# A minibinder at the tryptophan loop of a helix-turn-helix protein

The most distinctive residue of this site was a tryptophan in a loop near the start of the target, a bacterial helix-turn-helix domain protein. The binder was an 83-residue minibinder. All the structures and binding outcomes described here were computed, and none was measured in an experiment.

Target sequence: MEVGEINPWLFQVEPYLGESLSHFLGRFRRANDLTTTGLGKAAGVGGAISRWEKFRFNPPPSRQQLEALAKVVGVDADRLEQMLPPAGVGMNLEPIRLCAACYVESPCHRIEWQFKVTQGCQHHHLSLLSECPNCGARFKVPALWVDGWCQRCFLPFGEMIEHQKRI

Starting binder: SEKEQSKLFKSLFIERLEEAKQMAKDNGDDDMADLTQDVITLLSGDLTREEFVDIVKNNPDVIRVRQQRREYEREARRRGYLQ

In silico complex, binder last:
Amino acid sequence: MEVGEINPWLFQVEPYLGESLSHFLGRFRRANDLTTTGLGKAAGVGGAISRWEKFRFNPPPSRQQLEALAKVVGVDADRLEQMLPPAGVGMNLEPIRLCAACYVESPCHRIEWQFKVTQGCQHHHLSLLSECPNCGARFKVPALWVDGWCQRCFLPFGEMIEHQKRI
Amino acid sequence: SEKEQSKLFKSLFIERLEEAKQMAKDNGDDDMADLTQDVITLLSGDLTREEFVDIVKNNPDVIRVRQQRREYEREARRRGYLQ
Repeated sequence: MEVGEINPWLFQVEPYLGESLSHFLGRFRRANDLTTTGLGKAAGVGGAISRWEKFRFNPPPSRQQLEALAKVVGVDADRLEQMLPPAGVGMNLEPIRLCAACYVESPCHRIEWQFKVTQGCQHHHLSLLSECPNCGARFKVPALWVDGWCQRCFLPFGEMIEHQKRI
Repeated sequence: SEKEQSKLFKSLFIERLEEAKQMAKDNGDDDMADLTQDVITLLSGDLTREEFVDIVKNNPDVIRVRQQRREYEREARRRGYLQ
């Protein structure tokens, strides 16, 4: 299979612009009824899928690992690399942060929300939420974001926009 | 190899269907468990790769089984059984 070709055994999932690898891998696994172990085995990267979904990029995915994943998910390795933090960028693994306004426009977690230098949403000039404004629950890792709502009280992320502050 | 890859993906998919069948049983949905078993039986038969893939992607019963599994998983997360 050449890079960019659809794997005939699998459903295609197209990444969103700016989407984090964690969120993309979760969406891909659910579309294809795969566990993290199943995808790791299929791509030949073993336990790396679980680590990458949790933003554990030290060490970063190797080029060979990205190319192996690309063949399985049908997305160019260069495109997958765009879902990773740039080299040298400090990351906060927790809390998971969210711009609800962005989520309404493009329902994905964006990698820049986890950068230490990110002060807020640069697209909407709004603060990032780190917890559900209704119940206080912290957001789960984006690989687990199934329906775009608070996992505790089920407030949709789109209804959280009014709780973001202008910055 | 292509032969090894085909064996892997077929086994992964059937394994997930066996889990879906068990989820239906755990939820008391005997009709869905029976439907899931019918799908497992169909996909375990002597199929070419193309036939297998076509059934997985387009068969209405497979689509229904997969959708119901997602609903069971969503419900399990709500109740705290699954992350």

In the starting model, binder helices 1 and 3 surrounded that tryptophan, the target's W9. Helix 4 presented arginines to the target's D33 and to a farther patch formed by V146, D147, W149 and F154. Each candidate carried one or two swaps and was compared with the reference, the best design so far, from which it was made.

## Around the tryptophan loop

Relative to the reference, V56I in binder helix 3 was predicted to bind worse. The valine had only grazed the target's F11, and isoleucine packed against it. However, the binder's K57 lost its hydrogen bond to the backbone of target P8, and binder L8 left target K41. The extra bulk may have shifted the fit, at a cost that new contacts with target D33 and L34 did not repay.

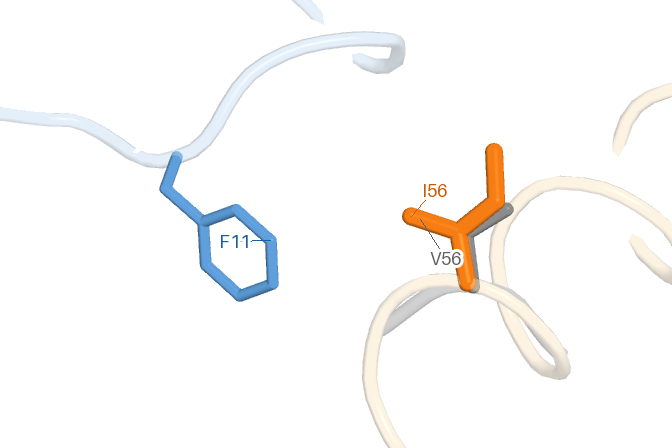
V56I beside target F11, with the old side chain in gray, the new one in orange and the target in blue. In every panel, a dashed line is a polar contact in that particular model; the text follows the consensus of the predictions, so the two can differ.

Under F9A and F13H, both in helix 1, the predicted affinity fell sharply, and the binder could no longer be placed reliably. Its F9 had lain against the target's N7, W9, L10 and A42, while F13 only brushed target D33. Removing the well-packed F9 ring seemed the likelier cause, but the swaps were not tested separately.

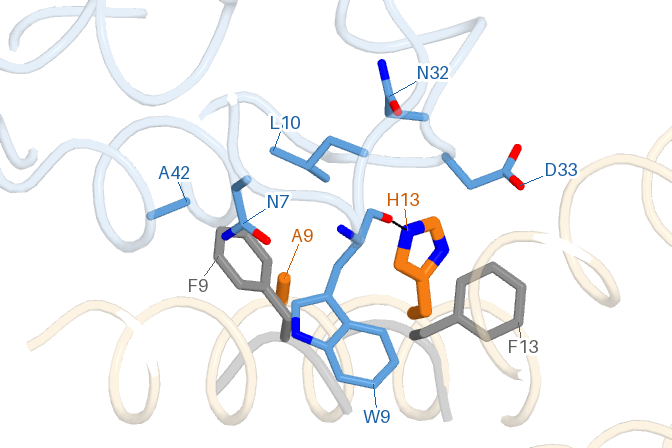
F9A and F13H with target N7, W9, L10, N32, D33 and A42.

The computed affinity of the candidate with F9W and K57M was far lower than that of the reference, and no dependable pose emerged. Tryptophan may have been too large for the space the binder's F9 occupied. Methionine, in helix 3, could not donate the hydrogen bonds that lysine had made to the backbone of target P8 and L10.

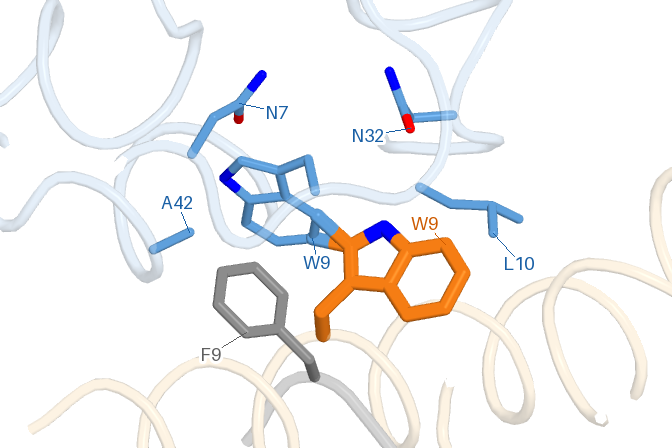
F9W among target N7, W9, L10, N32 and A42.

## The outer aromatic patch

The sequence containing R78K, in helix 4, was predicted to bind more tightly and became the reference. Arginine had rested on the target's F154, whereas lysine touched W149 as well. Its slimmer, flexible chain may have fitted those rings better while keeping the positive charge.

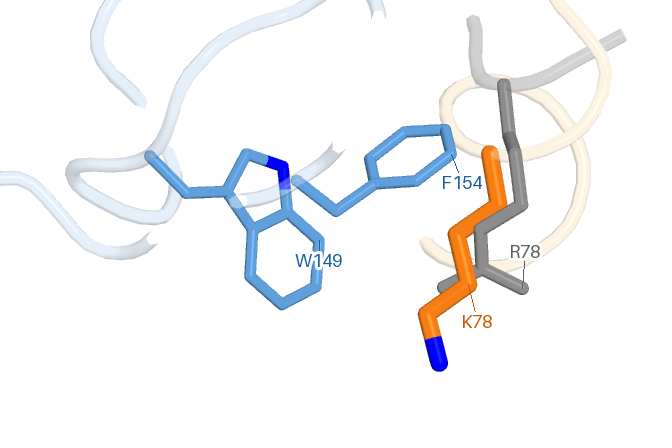
R78K beside target W149 and F154.

## Between the target's W9 and D33

Relative to this reference, F13W in helix 1 with V53T in helix 3 was predicted to bind far better, and both swaps were carried forward. Where the phenylalanine had hardly reached the target, W13 packed against its L10, F11, N32 and D33 and hydrogen-bonded to the backbone of its W9. Threonine kept the valine's contacts with target P8 and W9, while the binder's R70 lost its links to target R30 and D33. An indole offers a broad face and an NH donor, which made W13 the more plausible source of the gain, although no candidate isolated it.

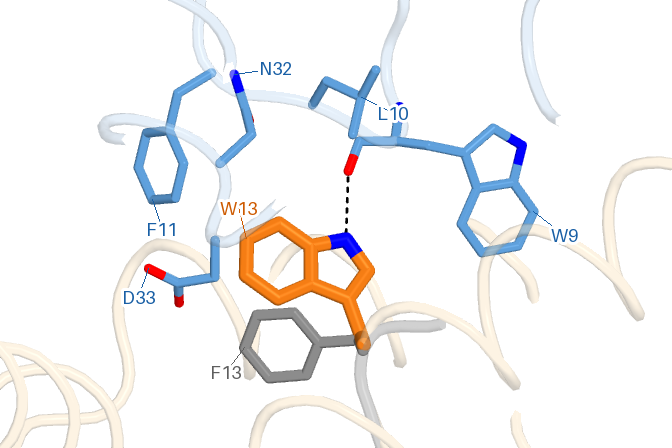
F13W with target W9, L10, F11, N32 and D33.

Under L12M in helix 1 and R66K in helix 4, the modelled affinity dropped steeply. Methionine still touched the target's L34. Lysine kept the arginine's contact with target F11 and salt bridge to D33, but lost its hydrogen bond to the backbone of target A31, and binder W13 slipped off D33. This suggested that charge alone could not replace the branched guanidinium group, though the methionine may have contributed.

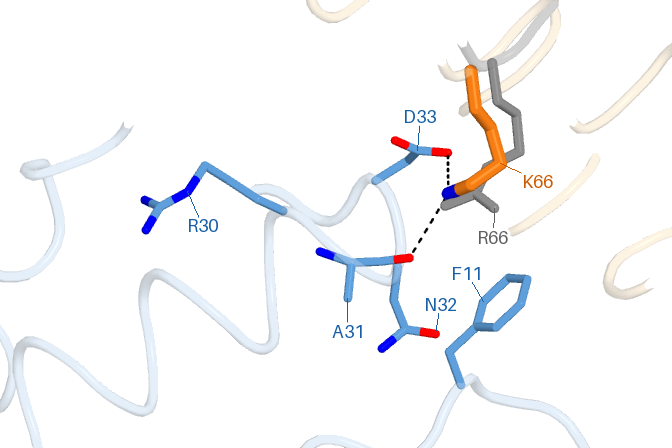
R66K with target F11, A31 and D33.

With L12V and V56P, the predicted affinity was far below that of the reference, and the pose became uncertain. Valine shortened a side chain that had reached the target's L34. Proline, which lacks a backbone NH, may have distorted helix 3 right beside the binder's K57.

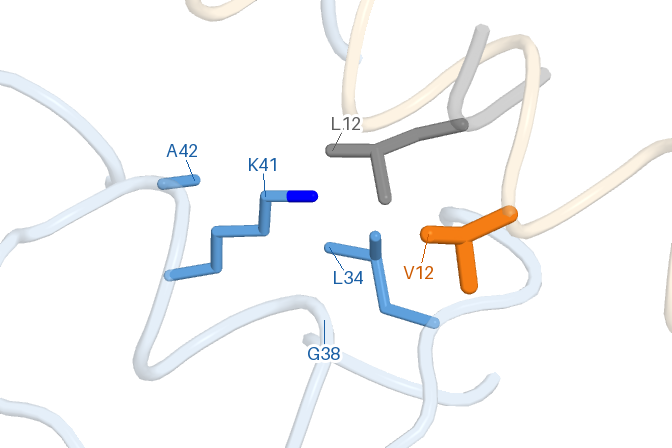
L12V, with the variant laid onto the earlier design's pose, near target L34, G38, K41 and A42.

The sequence containing R49F in helix 3 and R77S in helix 4 bound much more loosely in the prediction. Phenylalanine lay on the target's P8 and W9 as arginine had, although binder T53 lost touch with P8. Serine gave up both the packing on target V146 and the salt bridge to D147. Either swap could have been responsible.

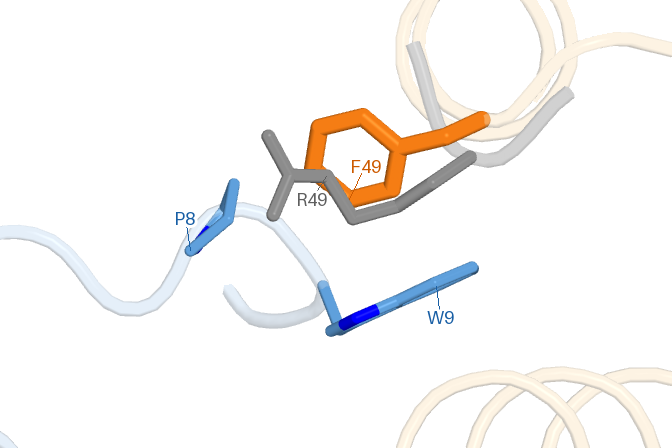
R49F beside target P8 and W9.

Relative to the reference, R16Y in helix 1 with R66Q was expected to bind far worse. Both new side chains hydrogen-bonded to the target's D33, but glutamine lacked the salt bridge of R66 and its contacts with target F11 and A31. The binder's W13 also left target L10. Binder R70 regained its own salt bridge to D33, which evidently did not make up the difference.

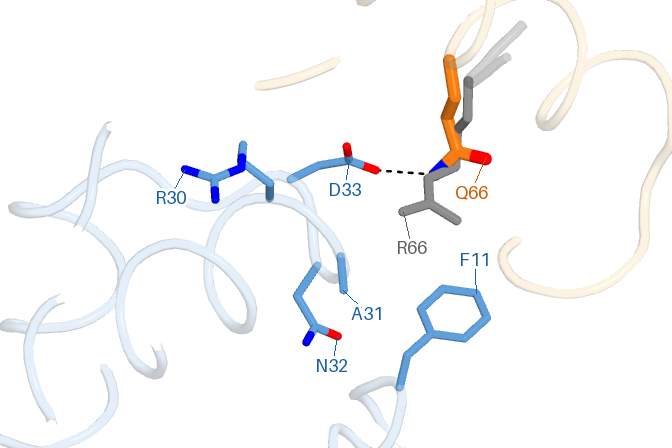
R66Q with target F11, A31 and D33.

## The far end of helix 4

Under R77F, the predicted affinity stayed about the same, and the reference was retained. The arginine's contact with target V146 and salt bridge to D147 gave way to ring packing on target Q151 and F154. That looked like an even trade, so this salt bridge appeared replaceable.

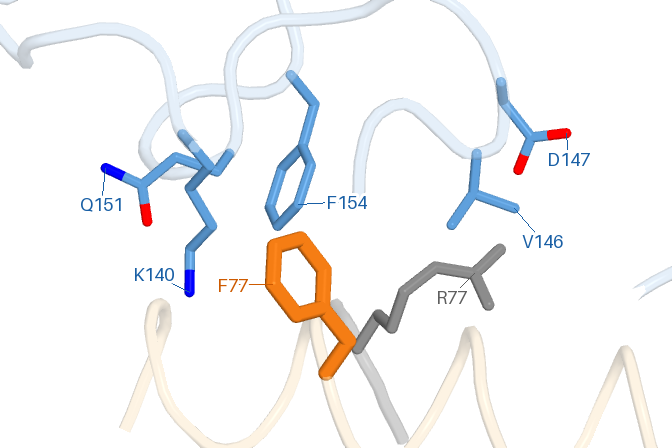
R77F with target V146, D147, Q151 and F154.

The computed affinity of the Y81E candidate was higher than that of the reference, which it replaced. This residue sat in the binder's loop after helix 4, and neither tyrosine nor glutamate touched the target consistently. The contacts did not explain the gain.

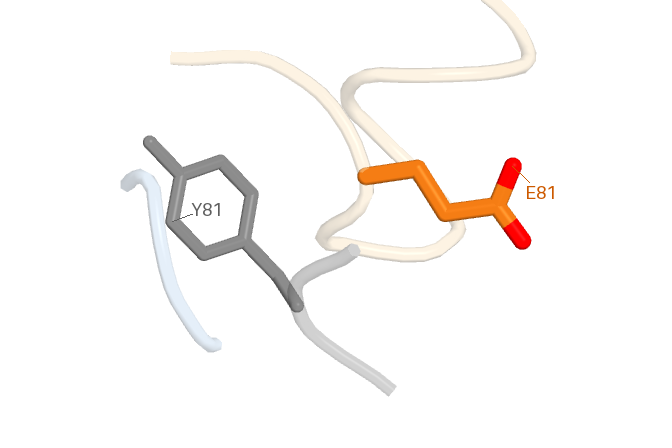
Y81E, with the old binder laid onto the new pose and no target residue close enough to be drawn.

## The flanks of the target's W9, D33 and K41

The sequence containing F52E and V56N, both in helix 3, was predicted to bind much more loosely. Glutamate kept the phenylalanine's contact with the target's W9 and added a hydrogen bond, and asparagine also touched W9. Meanwhile the binder's W13 lost its hydrogen bond to the W9 backbone and its packing on target L10, and binder E2 came near the like-charged target E5. The polar pair may have changed how the loop sat between the helices.

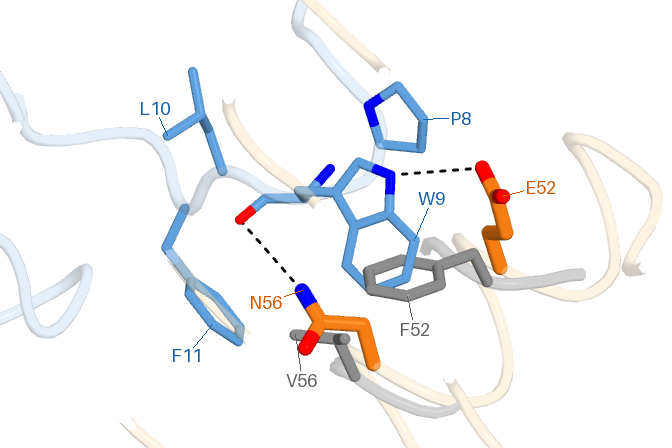
V56N and F52E with target P8, W9, L10 and F11.

Relative to the reference, L12R was predicted to bind worse. Leucine had made a hydrophobic contact with the target's L34. Arginine lost it and brought a positive charge close to the target's K41, so repulsion probably added to the cost.

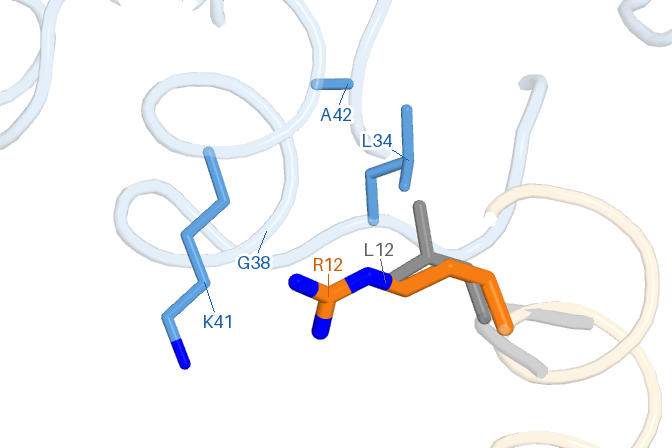
L12R near target L34, G38, K41 and A42.

Under F52Y alone, the modelled affinity moved far downward. Tyrosine still lay against the target's W9, but binder K10 lost contact with that residue, and binder W13 again lost its backbone hydrogen bond and its packing on target L10. A single added hydroxyl was apparently enough to disturb the neighbouring helix's hold on the loop.

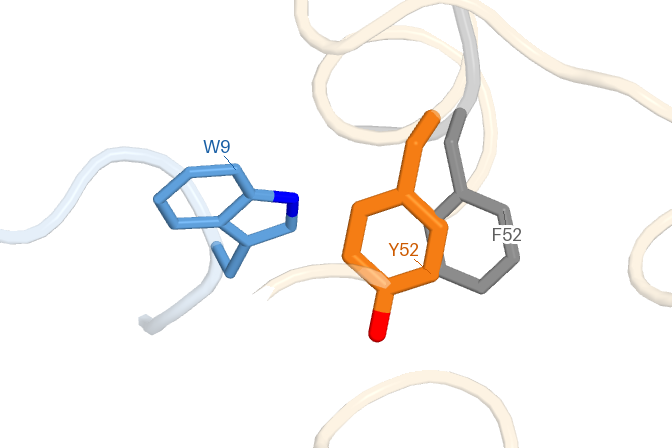
F52Y beside target W9.

The predicted affinity of the R66D candidate was far lower than that of the reference, and its placement on the target was unreliable. Aspartate put a short, negative side chain where arginine had paired with the target's D33 and reached its F11 and A31. Lost reach and charge repulsion were both plausible causes, and here no second swap shared the blame.

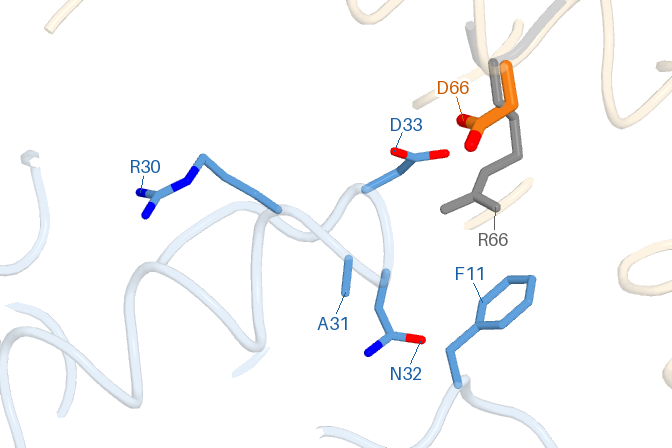
R66D, with the variant laid onto the earlier design's pose, near target F11, A31 and D33.

The sequence containing L8V in helix 1 and F52W was computed to bind far more loosely. Leucine had covered the target's K41 and A42, whereas valine scarcely reached A42. The new tryptophan found no lasting contact with the target, and binder K10 and W13 suffered the same losses as under F52Y. That resemblance pointed toward position 52, without clearing the valine.

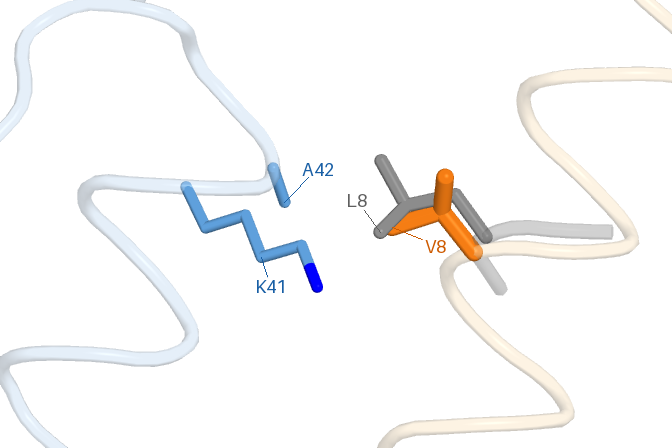
L8V beside target K41 and A42.

Relative to the reference, F9N with K57V was predicted to bind far worse, and no trustworthy pose was found. Asparagine replaced a ring that had packed on the target's W9, L10 and A42 with a small polar group. Valine had no side-chain donor for the backbone of target P8 and L10. The two likely losses could not be weighed separately.

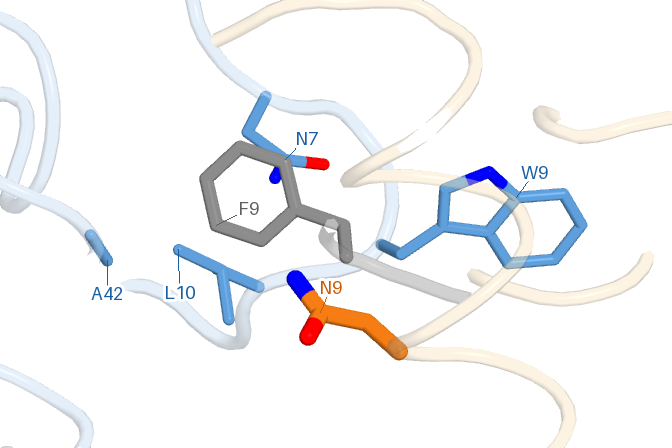
F9N with target N7, W9, L10 and A42.

Under K10R in helix 1 and F52W, the predicted affinity moved downward. Both new side chains touched the target's W9, as the old ones had. Yet the binder's W13 lost its backbone hydrogen bond and its packing on target L10 and N32. That hydrogen bond disappeared in every candidate that replaced F52, suggesting that the phenylalanine helped hold the loop where W13 could meet it.

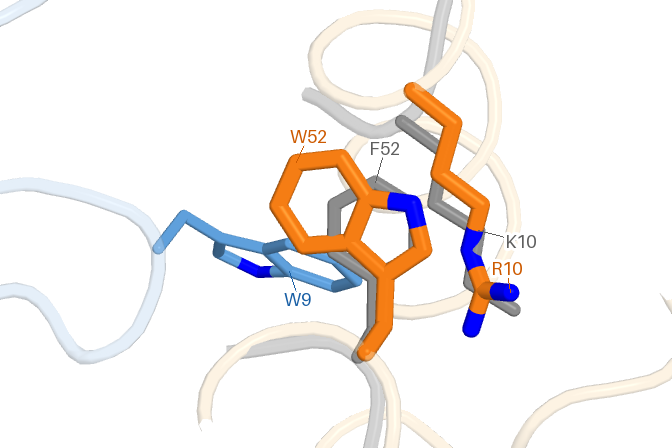
K10R and F52W beside target W9.

## The whole interface

The best design carried F13W, V53T, R78K and Y81E. It was predicted to bind far better than the starting binder, and its interface was modelled with confidence.

Final binder: SEKEQSKLFKSLWIERLEEAKQMAKDNGDDDMADLTQDVITLLSGDLTREEFTDIVKNNPDVIRVRQQRREYEREARKRGELQ

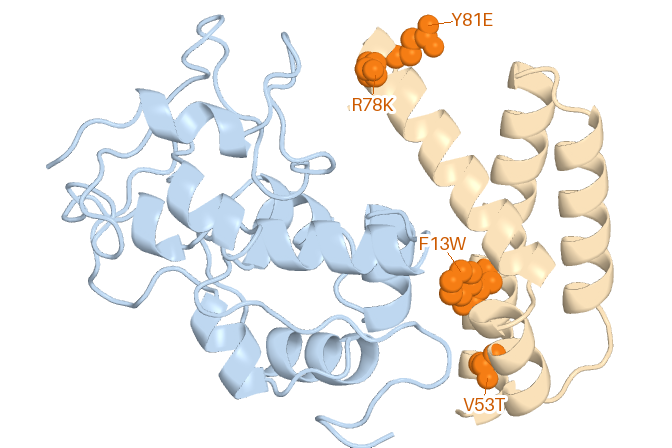
The final complex, with the target in pale blue, the binder in pale orange and the side chains that differ from the start as orange spheres.

The predictions favored a binder that enclosed the target's W9 loop with closely fitted aromatic rings and gave its backbone hydrogen bond donors. On the binder, that meant phenylalanine at 9 and 52, tryptophan at 13 together with threonine at 53, and lysine at 57. Of these, only position 52 was tested alone. The predictions also favored arginine at binder position 66, spanning the target's F11, A31 and D33, and leucines at 8 and 12 against the target's K41, A42 and L34. Toward the outer patch, binder position 78 did better with lysine, 77 accepted arginine or phenylalanine, and glutamate at 81 helped for no visible reason.

The swaps to avoid, by the same predictions, were a larger or more polar residue at binder position 52, a negative charge at 66, a positive charge at 12 and extra bulk at 56. New contacts did not rescue any candidate in which the binder's W13 or R66 had lost its hydrogen bond to the target's backbone.